Interviewer: What chemical problem does this site on bacterial phosphoribosylformylglycinamidine synthase pose for a minibinder?

Designer: It mixes greasy side chains with charged and polar ones across helices, strands and loops. A binder has to cover the former without stranding the latter away from water. All structures and outcomes here are computed rather than measured.

Interviewer: The target sequence is MQWKIEIGYKQNATDSMGEGIKKDIEDLNISGVEYVKTMQLYILEGELTEEDLENICLNLLTDSVTQYYEYKGTDHHKDDLGAWMIEVLYKHGVTDAVGDSTAKGIKDLGINKPVSAKTGKRIIIKGQLSENEIELICRRLLANEVIQNYTIKKISAI

The 65-residue starting binder is SRDERREDLFVLGEYVPQAEQSLRTGRVTRLTVLIVRDLAEYFADDGAVADQLRRLAERLERALQ

Folding the sequences together gives this model.
């Protein structure tokens, strides 16, 4: 069984990585970015219950003052209509060191089930940007193409 | 291996600034502590890097508590 955990910043918190990415985009002489938001992704594989997932999210993965988590597949991008969504994950066969630390952390919580973890990031970029500009951003700023893959899509109602 | 070292250097360069930001704000997750400790173990044969990472992990652990 596979669970995809998504972690983002609450509205009252600063997304420092997102702000840094926005500045880096501007340094590439790309204008028209309204905002950049980031999320952490954890893809867990194992016989985990919802009680296990609550424990993992609350006690390992998040700071509940500044962050929120979601793993039930609820779409939280309704305010991001028209934005670009980029997901960056490690290539098959590449060691995911953060994933390995995550699996150890789950075991340290007392969850003694076989669990593997893969990690990635989701970047939401709102702005009037061409597909070529988004590709440049991904290649220059968001992914190391030697060890990572990325996907690009536009957030739409349909 | 060389590919494994490259991956760890990438994680180091991306994650250490985030861990230091967490320390400055006092908002530290348990996972952040574990990541930095695991990186210190991975770089154990580079004593200067490993020591810096261990000290960072100790500071993060104190902030977590």
């Amino acid at each position: 069984m596979q669970w995809k955990i998504e972690i983002g910043y609450k509205q009252n918190a600063t997304d420092s990585m997102g702000e840094g990415i926005k500045k880096d985009i501007e340094d590439l002489n790309i204008s028209g970015v309204e905002y950049v938001k980031t999320m952490q992704l954890y893809i867990l594989e194992g016989e985990l219950t919802e009680e296990d997932l609550e424990n993992i999210c609350l006690n390992l993965l998040t700071d509940s003052v500044t962050q929120y988590y979601e793993y039930k597949g609820t779409d939280h991008h309704k305010d991001d209509l028209g934005a670009w969504m980029i997901e960056v994950l490690y290539k098959h066969g590449v060691t995911d060191a953060v994933g390995d630390s995550t699996a150890k952390g789950i075991k340290d919580l007392g969850i003694n089930k076989p669990v593997s973890a893969k990690t990635g990031k989701r970047i939401i970029i709102k702005g009037q940007l061409s597909e070529n500009e988004i590709e440049l951003i991904c290649r220059r700023l968001l992914a190391n193409e030697v060890i990572q893959n990325y996907t690009i899509k536009k957030i739409s109602a349909i | 291996s060389r590919d494994e070292r490259r991956e760890d250097l990438f994680v180091l360069g991306e994650y250490v600034p985030q861990a230091e930001q967490s320390l400055r704000t006092g908002r530290v997750t348990r996972l952040t502590v574990l990541i930095v400790r695991d990186l210190a173990e991975y770089f154990a044969d580079d004593g200067a890097v490993a020591d810096q990472l261990r000290r960072l992990a100790e500071r993060l652990e104190r902030a977590l508590q």

Tell me if V16G+R27Q+T29V compromises binding.

Designer: Yes, predicted binding is compromised. Q27 still rests against the target's D63, V29 still lies along its L61, T62 and D63, and position 16 has no lasting contact either way. The contacts don't explain the loss, though glycine may destabilize the binder's first helix. The starting design remains the current lead.

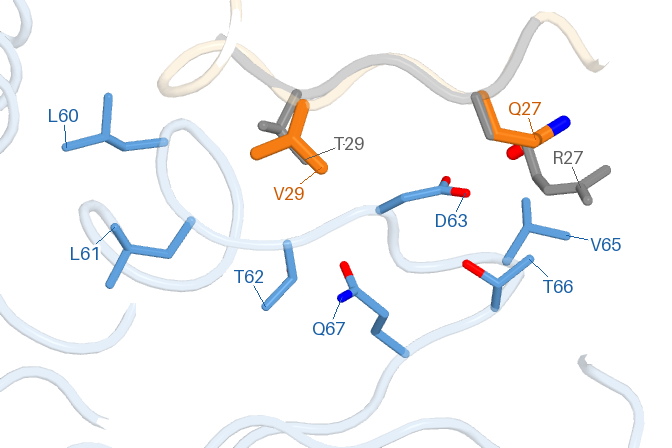
T29V and R27Q near target L61, T62 and D63, with old side chains gray, new ones orange and target residues blue. Each close-up shows one of several predicted models, with close polar atoms joined by dashes; the text goes by what most predictions agree on, which may be fewer bonds.

Interviewer: Does R27Y+R30F+I35M weaken binding?

Designer: Yes, severely, in the prediction. The original residues touch the target's D63, L60 and V98, respectively. The variant has no reliable placement, so I can't say which replacement is responsible.

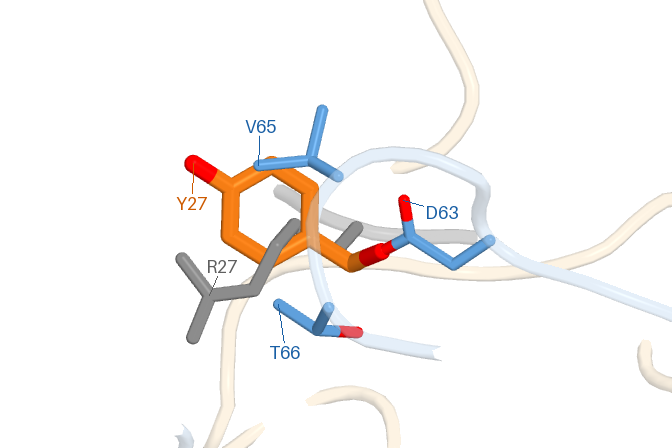
R27Y beside target D63, V65 and T66.

Interviewer: Determine whether binding rises after E14A+L34M+D38S.

Designer: No, predicted binding falls sharply, and the docking becomes uncertain. In the lead, E14 forms a salt bridge with target K121, D38 forms one with target K104, and L34 only grazes the surface. Removing both charge pairs is a plausible cause.

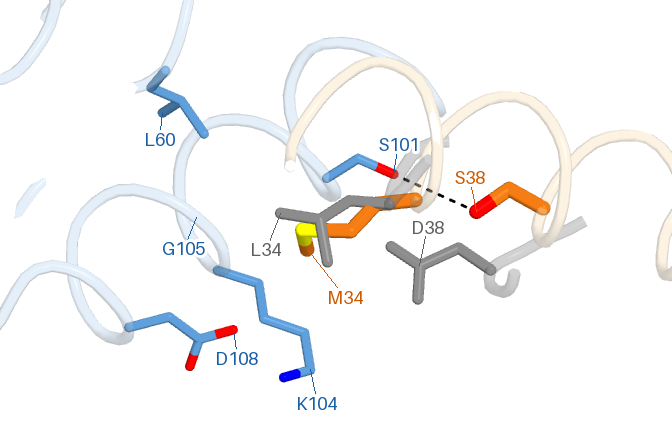
L34M and D38S near target S101, K104 and D108.

Interviewer: Is the Y15E+Q21Y+T29I variant predicted to bind more strongly?

Designer: No, it appears to bind far more weakly, with no trustworthy pose. Originally Y15 has no stable contact, Q21 brushes target S16, and T29 lies against the target's L61 to D63 stretch. Larger residues at 21 and 29 might crowd the interface.

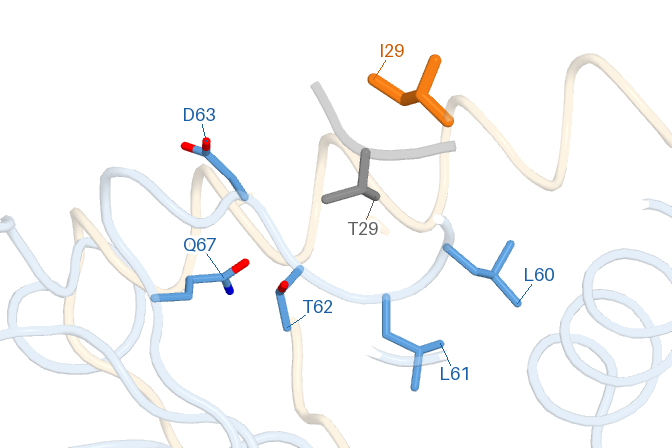
T29I laid onto the earlier design's pose, near target L61, T62 and D63.

Interviewer: Tell me if E14N+R30F+L34N compromises binding.

Designer: Yes, heavily, and the model finds no convincing arrangement. N14 lacks the charge that pairs with target K121, phenylalanine replaces the arginine lying on target L60, and asparagine favors a helix less than leucine does. Any of these could contribute.

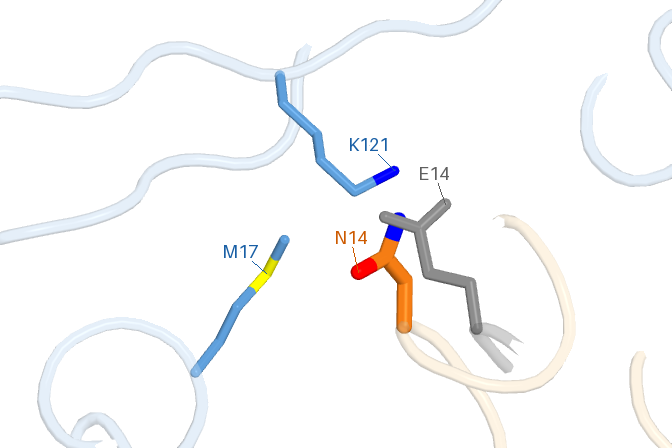
E14N near target M17 and K121.

Interviewer: Does Q18E+R27Q+I35V weaken binding?

Designer: No, it is predicted to strengthen it, and this becomes the current lead. Where Q18 only skimmed target M17, E18 packs against it and adds a salt bridge to target K121. Q27 leaves target D63 for Y9 and T66, hydrogen-bonding to the T14 backbone, while V35 keeps the contact with target V98. Binder Q21 also gains a hydrogen bond to target S16. The new charge pair is an attractive explanation, but it isn't isolated.

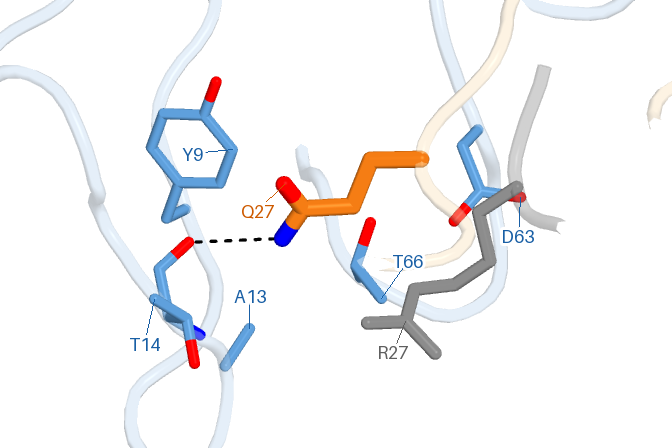
R27Q among target Y9, T14, D63 and T66.

Interviewer: Determine whether binding rises after T29R+R30K+L34R.

Designer: No, it falls in the prediction. R29 adds hydrogen bonds to the target's Q40, Y42 and L61 backbone, K30 stays on its L60, and R34 pairs with its D108. However, binder Q27 loses its hold on target Y9 and T14. The new bonds may not repay the cost of ordering long side chains and stripping their water.

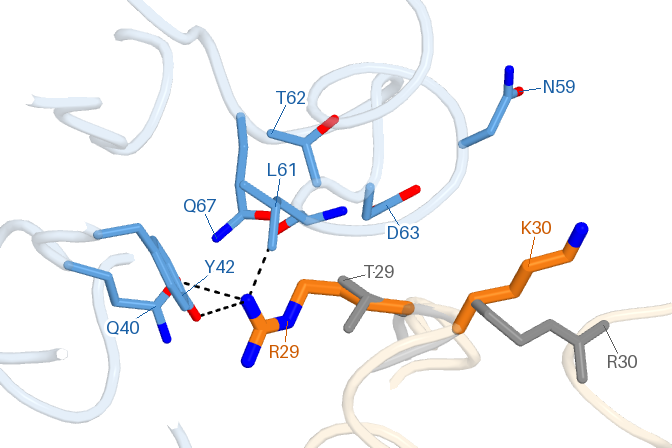
T29R and R30K near target Q40, Y42 and L61.

Interviewer: Is the F10L+R30H+V35M variant predicted to bind more strongly?

Designer: No, it appears much weaker. F10 spans the target's Y90, N144, I147 and Q148, whereas L10 reaches only V146. H30 and M35 keep their predecessors' partners, but binder E7, V11 and Q21 lose contacts, suggesting that the first helix sits less snugly.

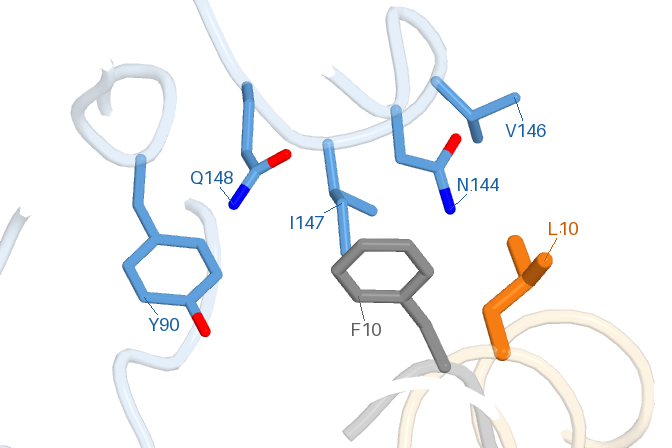
F10L near target Y90, N144, V146 and I147.

Interviewer: Tell me if E7D+V11Y+G26A compromises binding.

Designer: Yes, the prediction is weaker. E7 lies against target V94 and hydrogen-bonds to T95, and the shorter aspartate holds neither. Y11 only grazes target A97, where valine nestled, and A26 remains marginal. Lost reach at 7 and excess bulk at 11 are both plausible.

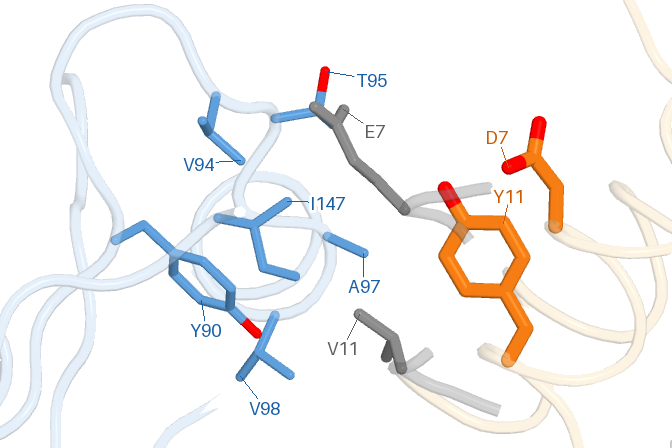
V11Y and E7D near target V94, T95 and A97.

Interviewer: Does E14D+Q21T+L34Y weaken binding?

Designer: Yes, it is expected to. D14 loses the salt bridge to target K121, and T21 loses the hydrogen bond to target S16, probably because both are shorter. Y34 gains packing on target L60 and G105 and a hydrogen bond to D108, apparently too little to compensate.

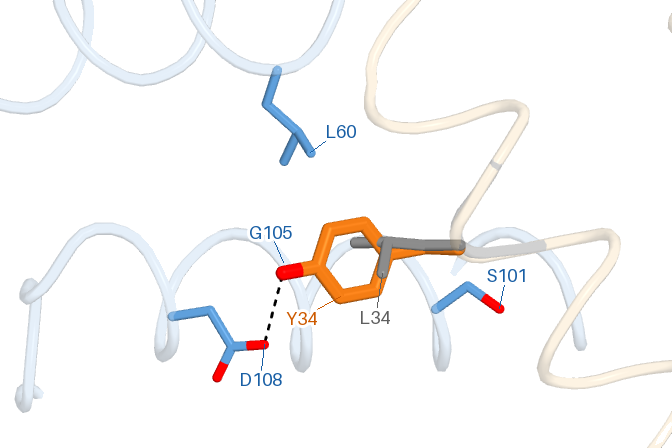
L34Y near target L60, G105 and D108.

Interviewer: Determine whether binding rises after L34T+D38S+E41D.

Designer: No, modelled binding falls. T34 settles against target S101, and position 41 stays out of contact. S38 keeps the hydrogen bond to S101 but loses the salt bridge to target K104, which suggests that a hydroxyl replaces only part of what aspartate does.

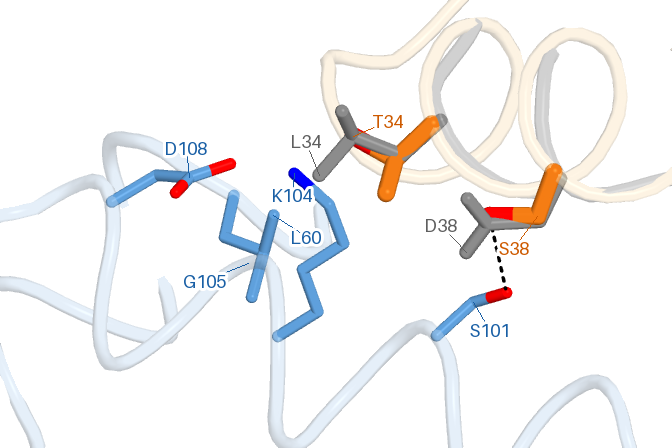
L34T and D38S near target S101 and K104.

Interviewer: Is the E14R+Q21L+D38S variant predicted to bind more strongly?

Designer: No, it appears far weaker. R14 puts a positive charge where glutamate paired with target K121. L21 touches target S16 but cannot offer a side-chain hydrogen bond, and S38 loses target K104 and hardly reaches S101. Polar anchors on both helices disappear together.

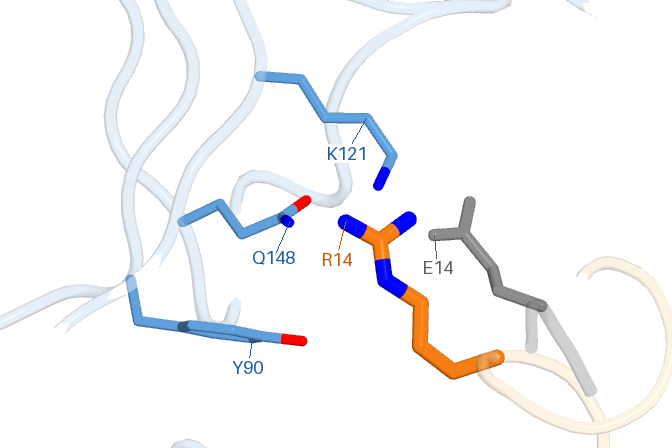
E14R near target Y90, K121 and Q148.

Interviewer: Tell me if E18A+L31E+V35I compromises binding.

Designer: Yes, predicted binding drops steeply, leaving no dependable pose. Alanine removes the carboxylate that meets target K121, and I35 restores the starting residue. L31 sits among the target's Y42, L60, S101 and T102, so glutamate there would probably bury an unpaired charge.

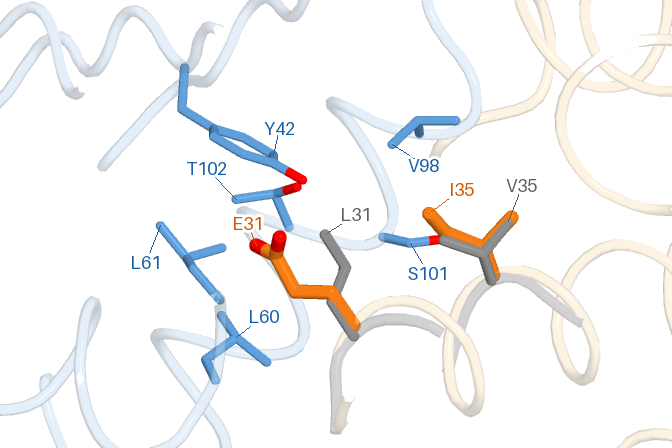
L31E and V35I laid onto the earlier design's pose, near target Y42, L60 and V98.

Interviewer: Does E7Y+Q27T+R30Y weaken binding?

Designer: No, predicted binding looks essentially unaffected. Y7 keeps target V94 and the bond to the T95 backbone. T27 retains only target T66, while Y30 stays on target L60 and adds a hydrogen bond to D108. Gains and losses may cancel, and the lead is unchanged.

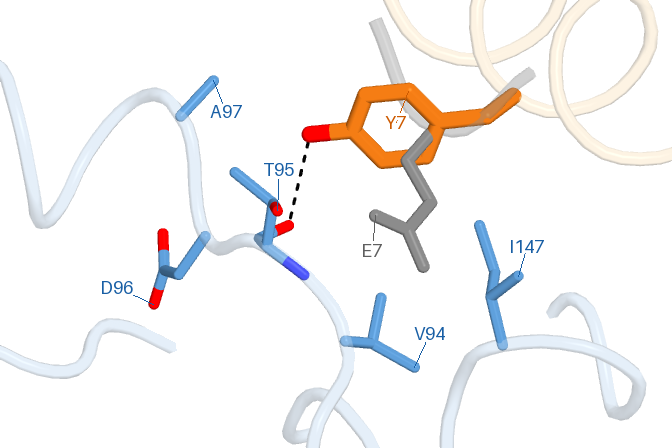
E7Y near target V94, T95 and I147.

Interviewer: Determine whether binding rises after E14Q+V28Y+L34N.

Designer: No, it is predicted to fall a long way. Q14 has glutamate's length without its charge and loses target K121. Y28 and N34 remain peripheral, while binder E7, F10 and V11 all shed contacts. Charge at 14 may help seat that helix.

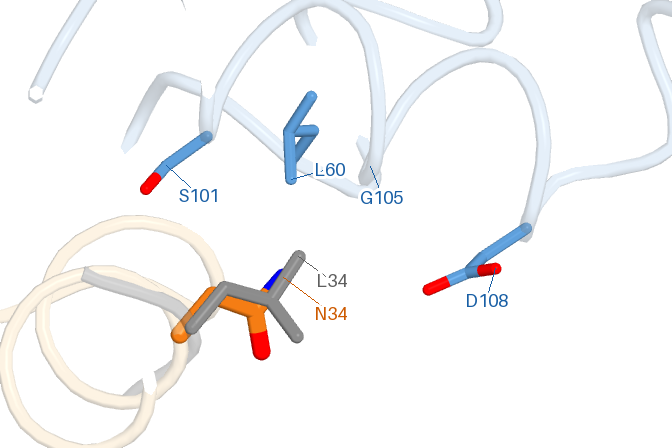
L34N near target L60, S101 and G105.

Interviewer: Is the D8L+T29V+E58D variant predicted to bind more strongly?

Designer: Yes, it appears stronger and becomes the current lead. The mutated positions hardly change partners: 8 skims target A97, 29 lies along target L61 to D63, and 58 is away from the interface. Binder L31 gains target L61 and V35 gains target S101, though Q27 loses target Y9 and T14. Tighter seating of the second helix may help, but T29V also appeared in a weaker variant, so I can't credit it alone.

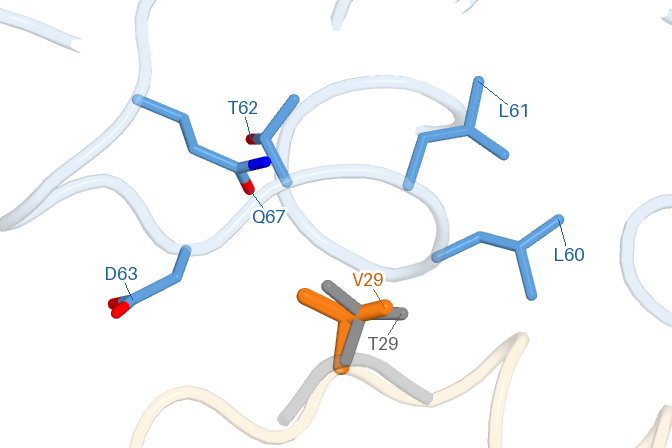
T29V beside target L61, T62 and D63.

Interviewer: Tell me if F10V+E18P+V29I compromises binding.

Designer: Yes, drastically, in a prediction that yields no credible pose. Valine shrinks the side chain covering target Y90 and I147, and isoleucine enlarges the one beside target L61. Proline replaces the glutamate on target M17 and may well disrupt the first helix.

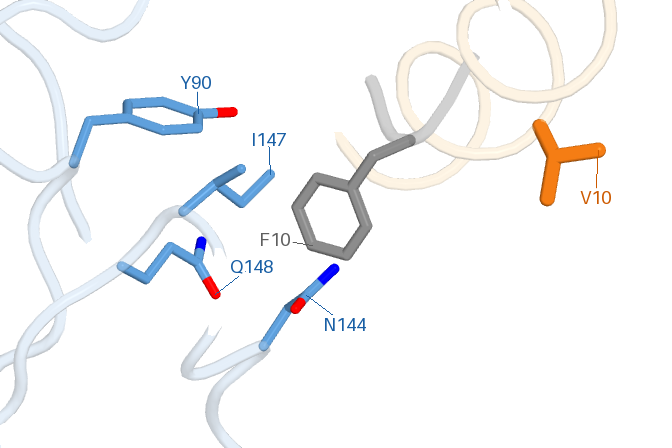
F10V laid onto the earlier design's pose, near target Y90, N144 and I147.

Interviewer: Does D3R+F10I+T25D weaken binding?

Designer: No, modelled binding strengthens, making this the current lead. I10 keeps target N144 and I147, trading Y90 and Q148 for V146, while binder V11 takes over Y90. Positions 3 and 25 had no stable partners, but D25 now hydrogen-bonds to target S16 and R3 brushes target G93. Binder E4 also bonds to target T95. The gain may be shared, and an aromatic ring at 10 seems dispensable.

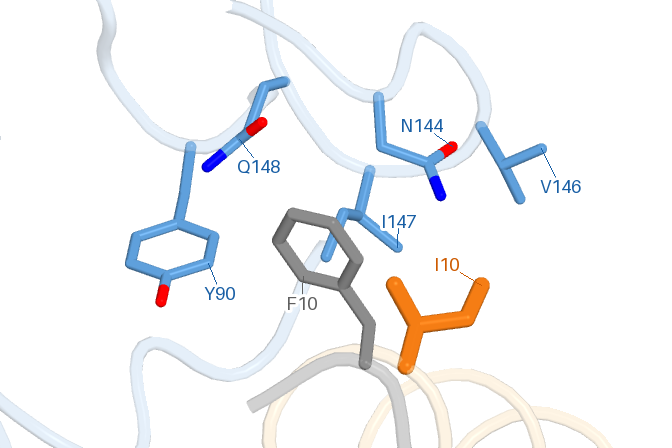
F10I near target N144, V146 and I147.

Interviewer: Determine whether binding rises after V11W+E18D+D38N.

Designer: No, predicted binding falls markedly. W11 spreads beyond target Y90 onto D96, A97 and V98, but binder E4, E7 and I10 lose contacts. D18 loses the salt bridge to target K121, and N38 hydrogen-bonds to target K104 without pairing charges. The added bulk apparently cannot offset those losses.

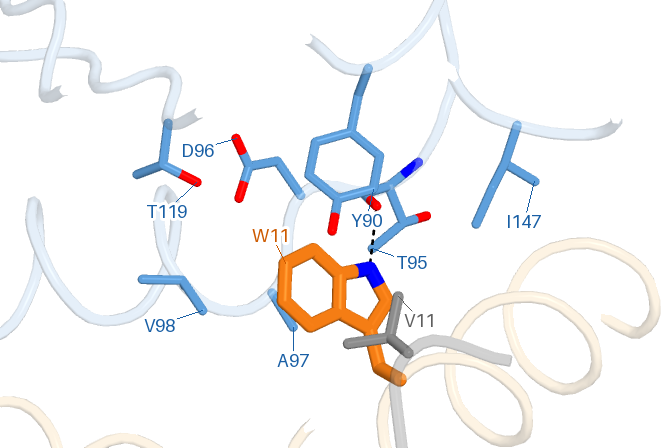
V11W near target Y90, D96, A97 and V98.

Interviewer: Which design comes out best?

Designer: The one carrying Q18E+R27Q+I35V, D8L+T29V+E58D and D3R+F10I+T25D. It has a confidently modelled interface and is predicted to bind far better than the start.

Its sequence is SRRERRELLIVLGEYVPEAEQSLRDGQVVRLTVLVVRDLAEYFADDGAVADQLRRLADRLERALQ

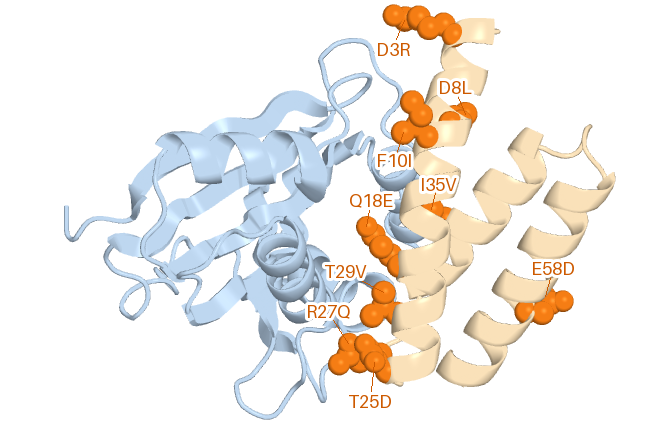
The final complex, with the target pale blue, the binder pale orange and side chains that differ from the start as orange spheres.

Interviewer: What does this target want from a binder?

Designer: The predictions favor compact hydrophobic packing flanked by acidic anchors. Binder L31 sits against target Y42, L60 and L61, with a backbone hydrogen bond to L60, and V29 and V35 pack on either side. I10 covers target V146 and I147, and V11 meets target Y90. Binder E18 and D38 pair with target K121 and K104. Polar side chains at 4, 25 and 27 bond to target T95, S16 and the T14 backbone, and 7 seems to need enough length to reach target V94.

The predictions also favor keeping E14 and L34: neither is a firm contact in the final model, yet every variant replacing either fares worse. They argue against shortening or neutralizing the acidic anchors, charge at 31, large aromatics at 11, and glycine or proline within the first helix. Because mutations always come in groups, each of these preferences is an inference.